Mutational analysis of a minibinder against a Death on curing protein

The target is a Death on curing protein from Halobacteriales, possibly a single domain of it. Its site is a mostly helical surface, bordered by strand and loop residues, where nonpolar side chains lie among acidic ones. Every structure and binding outcome described here comes from computation, not from experiment.

Target sequence: MTDLDYPDAETIHTLHADIVVSDADTEPGVHSSADVESALEYIRGRGFFGQGPETIHEKAAHLMRLLVANHPYVDGNKRTALNTVELFYLLNGYHFAYEDESIRTILKEFAIQEQAVNIEHVIEYCRTHAVPED

Starting minibinder, 74 residues: VIRLRDLDSIEQFALRLFRIIESVANDPELQEKYAEKFLEIVKDKGLSAKEKKKKLRKLAREYVKEYKKEKRKQ

This is the structural model for those sequences.
């Protein structure tokens, strides 16, 4: 019902580039711009017959999942994914108040074995840590 | 000593947040307006680092809201 504001692929590339500039140990490079576009397309759409992420929290969790698991960048995918989700929430009136250890664990598990992650638990984590801001 | 470290951290936070918002809301007049407002918060000696971050996030949202409002009129 309520239209959400989404970052575009260029914005996500900008977030990644900023991470590369800010951290000397992070290797630059893009493996697949198409994987970034596909992640955005997935969360923008509802999929056929109402399948796919619907709420902002579902979309945030899946955006984070896809940006990590599909590995669109040479390096910095986890940090890019987190910063992208922070921006996505910001654009829509939230502050993503994650705990450092919890979010680091979630991102690591998406990177190591995505198919083993219970996405519903990540969605609930996002829901409980997305603080509405005036 | 600790205050010096907080100041650098806040400047980094503000610069990162502002660059991110610029990429979403590409409007030179708004960029100039909000750059001034961001600096005012960063330089405010009466605010803690936590208070500055909260105000900067609020300001970033105001920037985006104003950008959307102006774009909708077009």
């Amino acid at each position: 019902m309520t239209d959400l504001d989404y970052p575009d692929a260029e914005t996500i590339h900008t977030l990644h580039a900023d991470i590369v500039v800010s951290d000397a140990d992070t290797e630059p490079g893009v493996h697949s711009s198409a994987d970034v576009e596909s992640a955005l397309e997935y969360i923008r759409g509802r999929g056929f017959f109402g399948q796919g992420p619907e709420t902002i929290h579902e979309k945030a969790a899946h955006l984070m999942r896809l940006l990590v698991a599909n590995h669109p960048y040479v390096d910095g995918n986890k940090r890019t994914a987190l910063n992208t989700v922070e921006l996505f929430y910001l654009l829509n009136g939230y502050h993503f108040a994650y705990e450092d250890e919890s979010i680091r664990t979630i991102l690591k598990e998406f990177a190591i074995q995505e198919q083993a992650v219970n996405i519903e638990h990540v969605i609930e984590y996002c829901r409980t840590h997305a603080v509405p801001e005036d | 000593v600790i205050r010096l470290r907080d100041l650098d951290s806040i400047e980094q936070f503000a610069l990162r947040l502002f660059r991110i918002i610029e990429s979403v809301a590409n409007d030179p007049e708004l960029q100039e307006k909000y750059a001034e407002k961001f600096l005012e918060i960063v330089k405010d000696k009466g605010l803690s680092a936590k208070e500055k971050k909260k105000k900067l996030r609020k300001l970033a949202r105001e920037y985006v809201k104003e950008y959307k409002k102006e774009k909708r009129k077009q």

At the outset, binder helix 1 rests Ile20 against target Leu15 and Leu87, and Val24 against target Leu91, while Arg19 pairs with target Asp18. On binder helix 3, Arg57 and Arg61 form salt bridges to target Glu133, and Lys68 forms one to target Asp5. Each step mutates the best binder so far, called the template, and is judged against it. Mutations are carried forward only when they improve on it.

Step 1 introduces p.Ala60Val and p.Arg61Lys in helix 3, and computed binding goes down. In the template, Ala60 grazes target Leu90, while Arg61 lies against target Leu90, Gly93 and Glu133. The variant cannot be placed reliably, so its contacts are unknown. Lysine keeps the charge but may lack the reach of arginine, or the branched valine may crowd the interface.

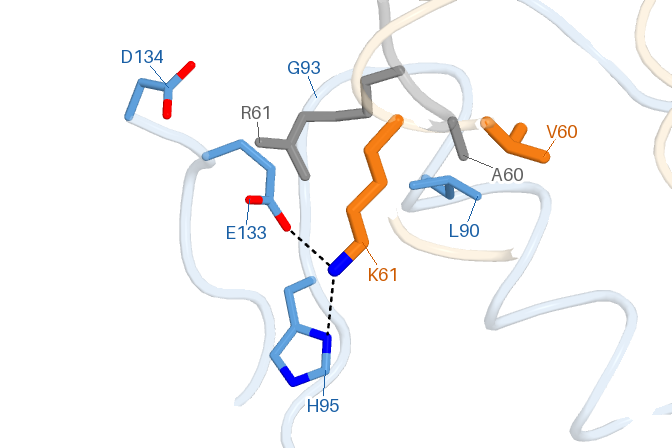
Binder mutations p.Arg61Lys and p.Ala60Val, with old side chains in gray, new ones in orange, and target residues including Leu90, Gly93 and Glu133 in blue. In every panel, a dashed line is a polar contact in that particular model; some don't hold up in repeat predictions, and the text doesn't count them.

Step 2 combines p.Arg19Phe in helix 1 with p.Lys68Arg in helix 3. Computed binding drops, and no dependable pose emerges. Phenylalanine cannot keep the salt bridge to target Asp18, and arginine may meet target Asp5 differently from lysine, but the two effects cannot be separated.

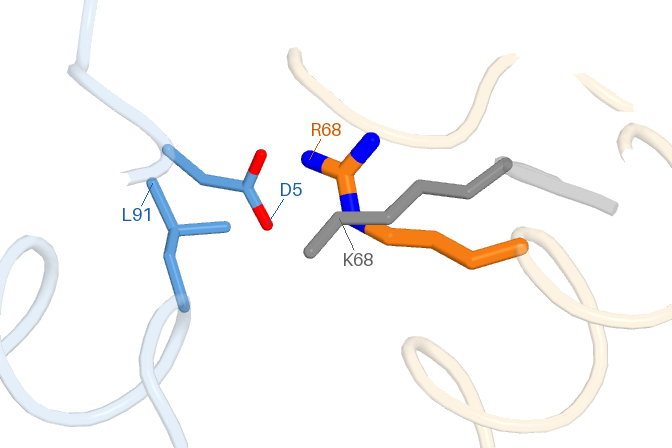
Binder mutation p.Lys68Arg beside target Asp5 and Leu91.

With p.Ile21Pro in helix 1 and p.Lys65Glu in helix 3, step 3 sends computed binding down. The old contacts are marginal, Ile21 with target Leu87 and Leu90 and Lys65 with target Asp134, and the new pose is uncertain. Proline probably disturbs the helix, while glutamate may be repelled by the acidic end of the target chain.

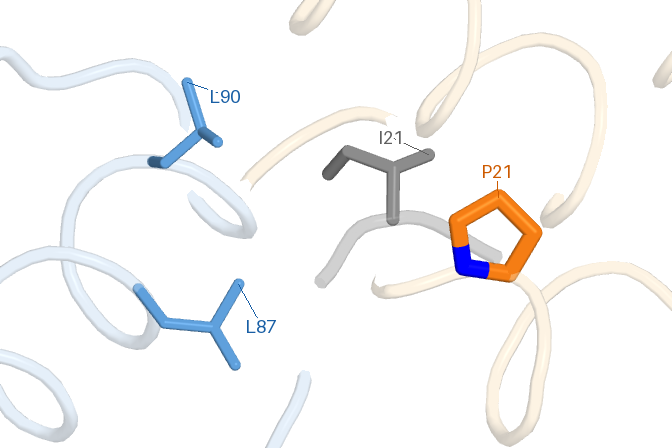
Binder mutation p.Ile21Pro, laid onto the template's pose, near target Leu87 and Leu90.

Step 4 alters helix 3 with p.Arg61Val, p.Val64Ile and p.Lys68Arg, and computed binding falls. Val64 only brushes target Leu91 in the template, whereas Arg61 and Lys68 both form salt bridges. Valine at 61 cannot pair with target Glu133, a plausible cost, although there is no trustworthy model of the complex to confirm it.

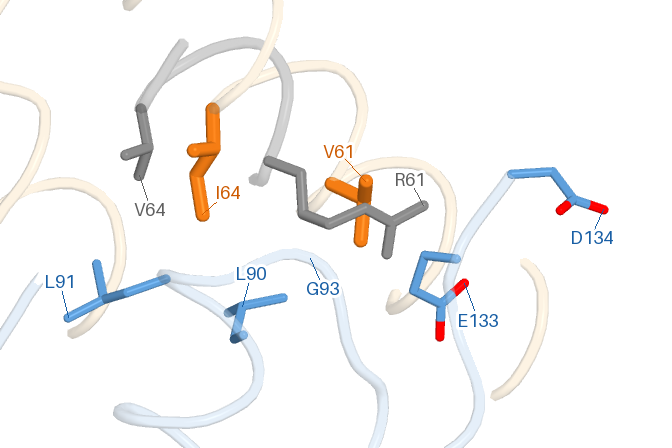
Binder mutations p.Arg61Val and p.Val64Ile with target Leu90, Leu91 and Glu133.

In step 5, p.Arg16Glu and p.Val24Leu in helix 1 accompany p.Arg61Val. Computed binding goes down, leaving the binder's position unresolved. Besides removing the Arg61 salt bridge, the mutations reshape the side chain facing target Leu91 and put a negative charge near target Asp18. Any of these could contribute.

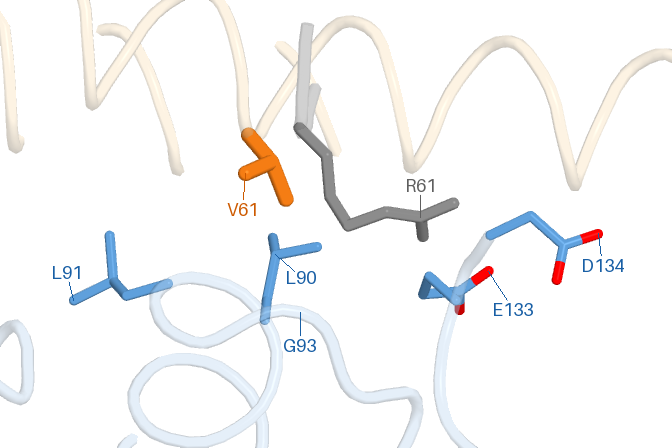
Binder mutation p.Arg61Val among target Leu90, Gly93 and Glu133.

Step 6 makes p.Ile20Phe, p.Glu22Lys and p.Ser23Ala in helix 1, and computed binding goes up. Phe20 keeps the contacts with target Leu15 and Leu87 and extends to Asn83 and Glu86. Ala23 settles against target Thr14 and Leu15, where serine only skimmed Thr11 and Thr14. Position 22 has no stable contact before or after. The larger ring and the small, helix-favoring alanine probably fit this partly nonpolar surface better, though neither is tested alone. All three mutations enter the template.

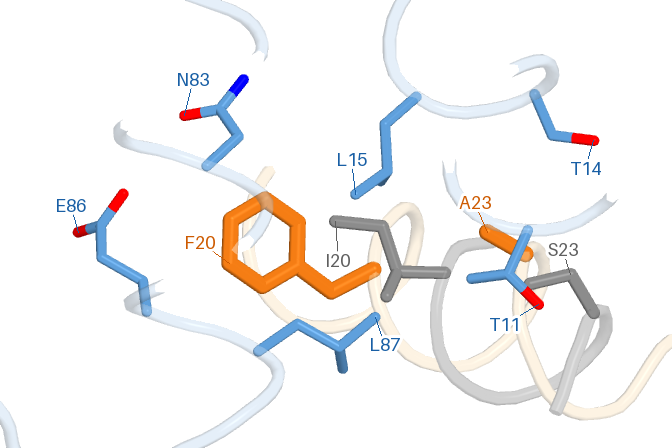
Binder mutations p.Ile20Phe and p.Ser23Ala with target Thr14, Leu15, Asn83, Glu86 and Leu87.

Step 7 tests p.Arg57Val in helix 3, which takes computed binding sharply down. Arg57 lies along target Leu90, His95 and Glu133 and pairs with that glutamate, whereas the variant has no reliable pose. This template appears to depend on the length or charge of the arginine, and valine offers neither.

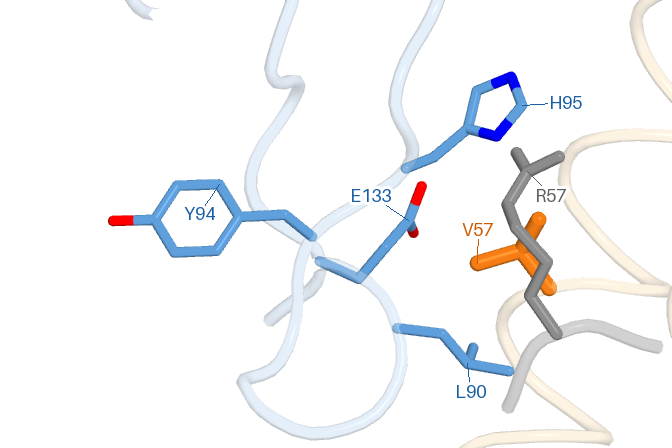
Binder mutation p.Arg57Val near target Leu90, His95 and Glu133.

After p.Arg61Phe in step 8, computed binding goes down steeply. Arg61 contacts target Leu90 and Gly93 and bridges to Glu133, while the mutant cannot be positioned with confidence. In this template, an aromatic ring apparently does not make up for the lost charge pair.

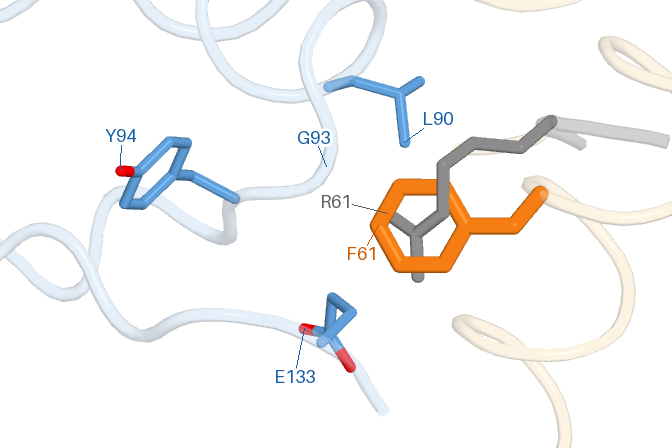
Binder mutation p.Arg61Phe beside target Leu90, Gly93, Tyr94 and Glu133.

Step 9 brings together p.Arg19Ser, p.Phe20His and p.Arg57Lys, with a large fall in computed binding. No credible pose results. Serine may be too short for the hydrogen bond that Arg19 makes to the backbone of target Asp18, histidine is more polar than the ring it replaces against target Leu15 and Leu87, and lysine may pair differently with target Glu133.

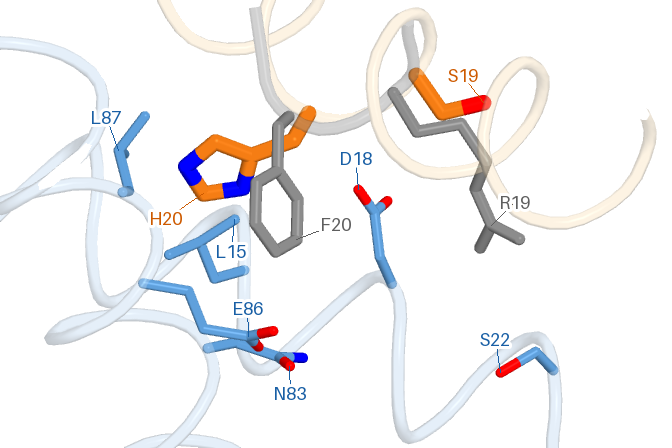
Binder mutations p.Phe20His and p.Arg19Ser, overlaid on the template's pose, with target Leu15, Asp18, Asn83 and Leu87.

Step 10 joins p.Phe13Leu and p.Val24Ile in helix 1 to p.Arg61Phe, and computed binding goes up by a wide margin. The pose shifts. Phe61 lies against target Leu90, Gly93, Tyr94 and Glu133, and the salt bridges from both 57 and 61 are gone. Binder Phe20 now reaches target Leu90, and binder Arg19 gains contact with target Leu15 and a hydrogen bond to Asn83.

Since p.Arg61Phe alone is strongly unfavorable, one or both of its partners presumably allow an arrangement in which packing replaces charge pairing. Their contacts do not show how: position 13 still has no lasting contact, and Ile24 meets target Leu87 and Leu91 just as valine did. The triple mutant becomes the template.

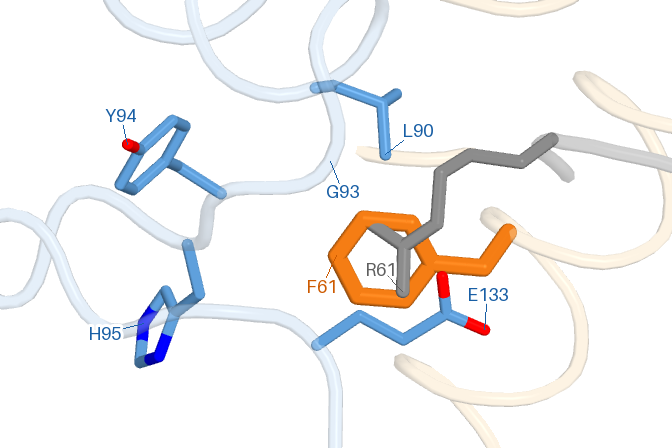
Binder mutation p.Arg61Phe with target Leu90, Gly93, Tyr94, His95 and Glu133.

In step 11, p.Arg3Tyr in the N-terminal loop and p.Arg19Phe push computed binding up. Position 3 trades a salt bridge with target Asp25 for packing against Asp23 and Ala24. Phe19 rests on target Asp18 and Ser22, giving up the arginine's salt bridge and hydrogen bonds. Elsewhere, binder Leu4 gains a backbone-to-backbone hydrogen bond with target Ser22, binder Ala23 reaches target Thr11, and binder Phe61 reaches target His95. Because p.Arg19Phe also features in step 2, its value may depend on context. Both mutations are kept.

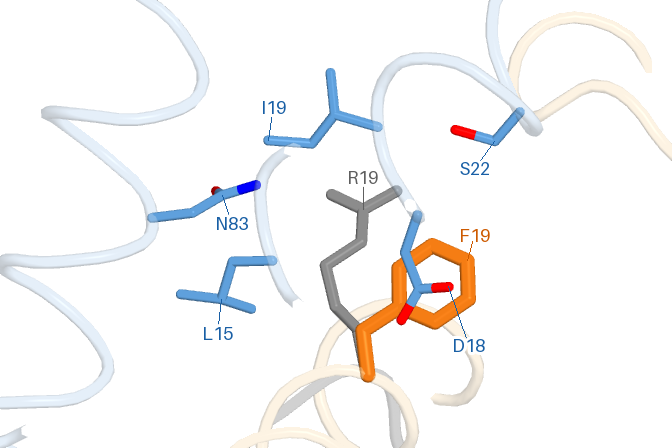
Binder mutation p.Arg19Phe among target Leu15, Asp18, Ile19, Ser22 and Asn83.

Step 12 changes the same position with p.Phe19Asn, and computed binding declines. Asn19 still touches target Asp18 but no longer Ser22. Binder Arg5 also loses its salt bridge to target Asp25, and binder Ala23 its packing against target Thr11. The small polar side chain seems to cover this target helix less well than the ring.

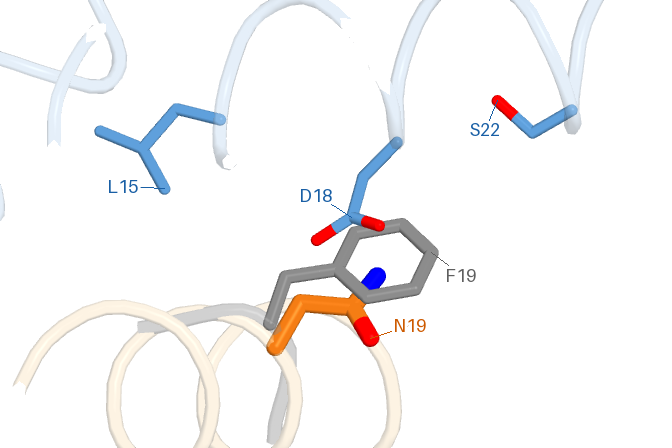
Binder mutation p.Phe19Asn near target Leu15, Asp18 and Ser22.

With p.Leu4Tyr in the N-terminal loop, step 13 moves computed binding up. Tyr4 preserves the backbone hydrogen bond and packing with target Ser22 and adds contact with target Arg79. Aromatic rings often lie favorably against arginine, which may explain the gain. The template now includes Tyr4.

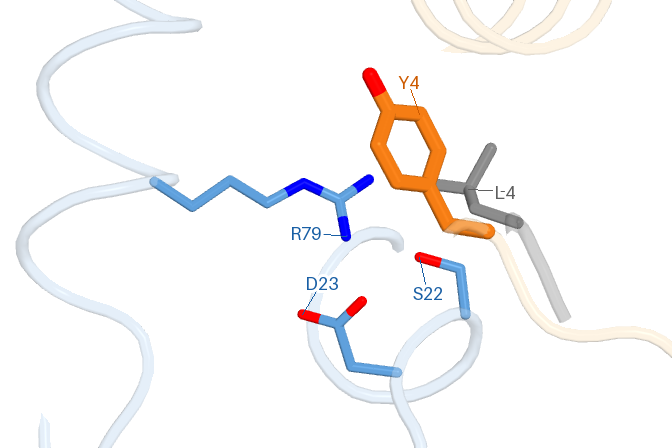
Binder mutation p.Leu4Tyr with target Ser22, Asp23 and Arg79.

Step 14 places p.Leu15Phe in binder helix 1, and computed binding goes down. The leucine has no persistent contact, whereas the ring reaches target Ser22. Meanwhile binder Ala23 loses its packing against target Thr11, suggesting that added bulk here unsettles the helix farther along.

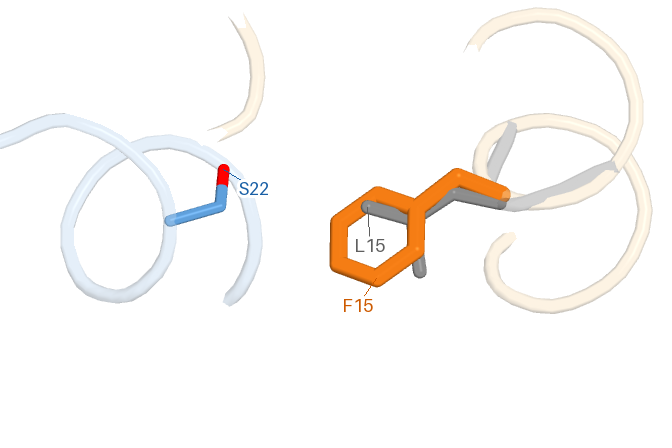
Binder mutation p.Leu15Phe beside target Ser22.

Step 15 pairs p.Leu15Phe with p.Asn26Lys, in the loop after helix 1. Computed binding falls. Binder Phe15 again meets target Ser22, and Lys26 makes only glancing contact with target Glu10 and Thr11. Binder Tyr4 loses its packing against target Ser22, and binder Ala23 loses both packing and a backbone hydrogen bond to target Thr11. The new contacts seem to displace more useful ones.

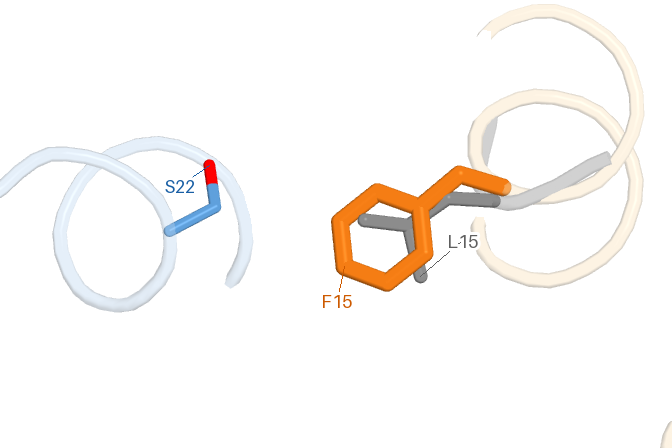
Binder mutation p.Leu15Phe, shown with target Ser22.

Following p.Phe61Leu and p.Lys68Arg in step 16, computed binding goes down. Leu61 retains target Glu133 but loses Leu90, Gly93, Tyr94 and His95. Arg68 keeps the salt bridge to target Asp5 but not the lysine's hydrogen bond to the backbone of target Leu91. Binder Phe20 and Ala60 also lose contact with target Leu90, and binder Ala23 with target Leu15. A restored salt bridge between binder Arg57 and target Glu133 apparently cannot offset the looser fit.

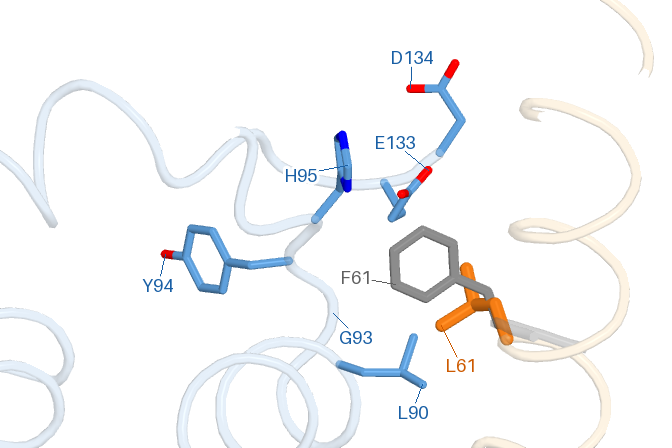
Binder mutation p.Phe61Leu among target Leu90, Gly93, Tyr94, His95 and Glu133.

Step 17 combines p.Asn26Lys, p.Ala35Gly in helix 2 and p.Arg57Val, and computed binding holds about level. Lys26 gains contact with target Glu10, position 35 has no stable contact either way, and Val57 still lies against target His95 without the arginine's hydrogen bond. Binder Phe20 and Ala23 lose target Leu90 and Leu15, respectively. In contrast to step 7, Arg57 has no salt bridge to lose, which may explain the tolerance, although the other mutations could be compensating. The template is unchanged.

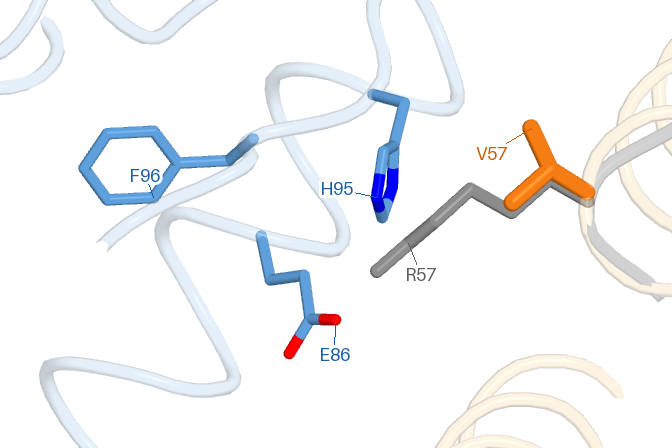
Binder mutation p.Arg57Val near target Glu86, His95 and Phe96.

The best design is the one from step 13, with a confidently modelled interface and computed binding far above that of the start. It carries p.Arg3Tyr, p.Leu4Tyr, p.Phe13Leu, p.Arg19Phe, p.Ile20Phe, p.Glu22Lys, p.Ser23Ala, p.Val24Ile and p.Arg61Phe.

Final sequence: VIYYRDLDSIEQLALRLFFFIKAIANDPELQEKYAEKFLEIVKDKGLSAKEKKKKLRKLAFEYVKEYKKEKRKQ

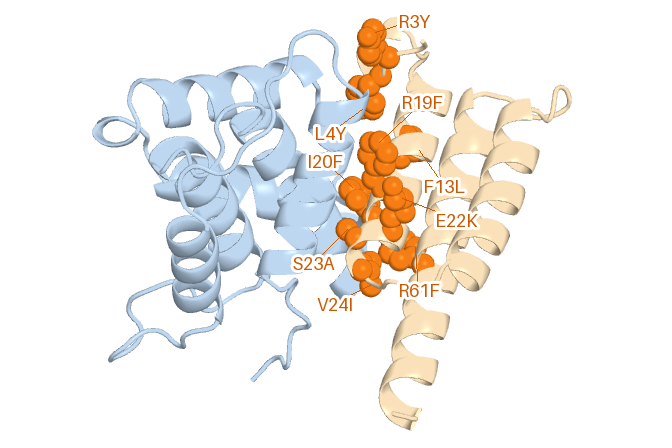
The whole final complex, with the target in pale blue, the binder in pale orange and side chains that differ from the start as orange spheres.

The predictions favor a binder that covers target Leu15, Leu87, Leu90 and Leu91 with nonpolar side chains from two helices: phenylalanine at 20 and 61, a small residue at 23, and aliphatic residues at 24, 60 and 64. Phe61 is favored only in the company of Leu13 and Ile24. Aromatic residues at binder positions 3, 4 and 19 suit the region around target Ser22, with Tyr4 extending to target Arg79. Around this core, binder Arg16, Lys22, Lys65 and Lys68 pair with target Glu86, Asp18, Glu133 and Asp5, respectively.

The predictions disfavor a bulky ring at binder position 15, a small polar residue at 19, and the removal of Arg57 or Arg61 alone while they bridge to target Glu133. Proline at 21, glutamate at 16 or 65, histidine at 20, leucine or valine at 61 and arginine at 68 also appear unfavorable, though each is seen only alongside other mutations.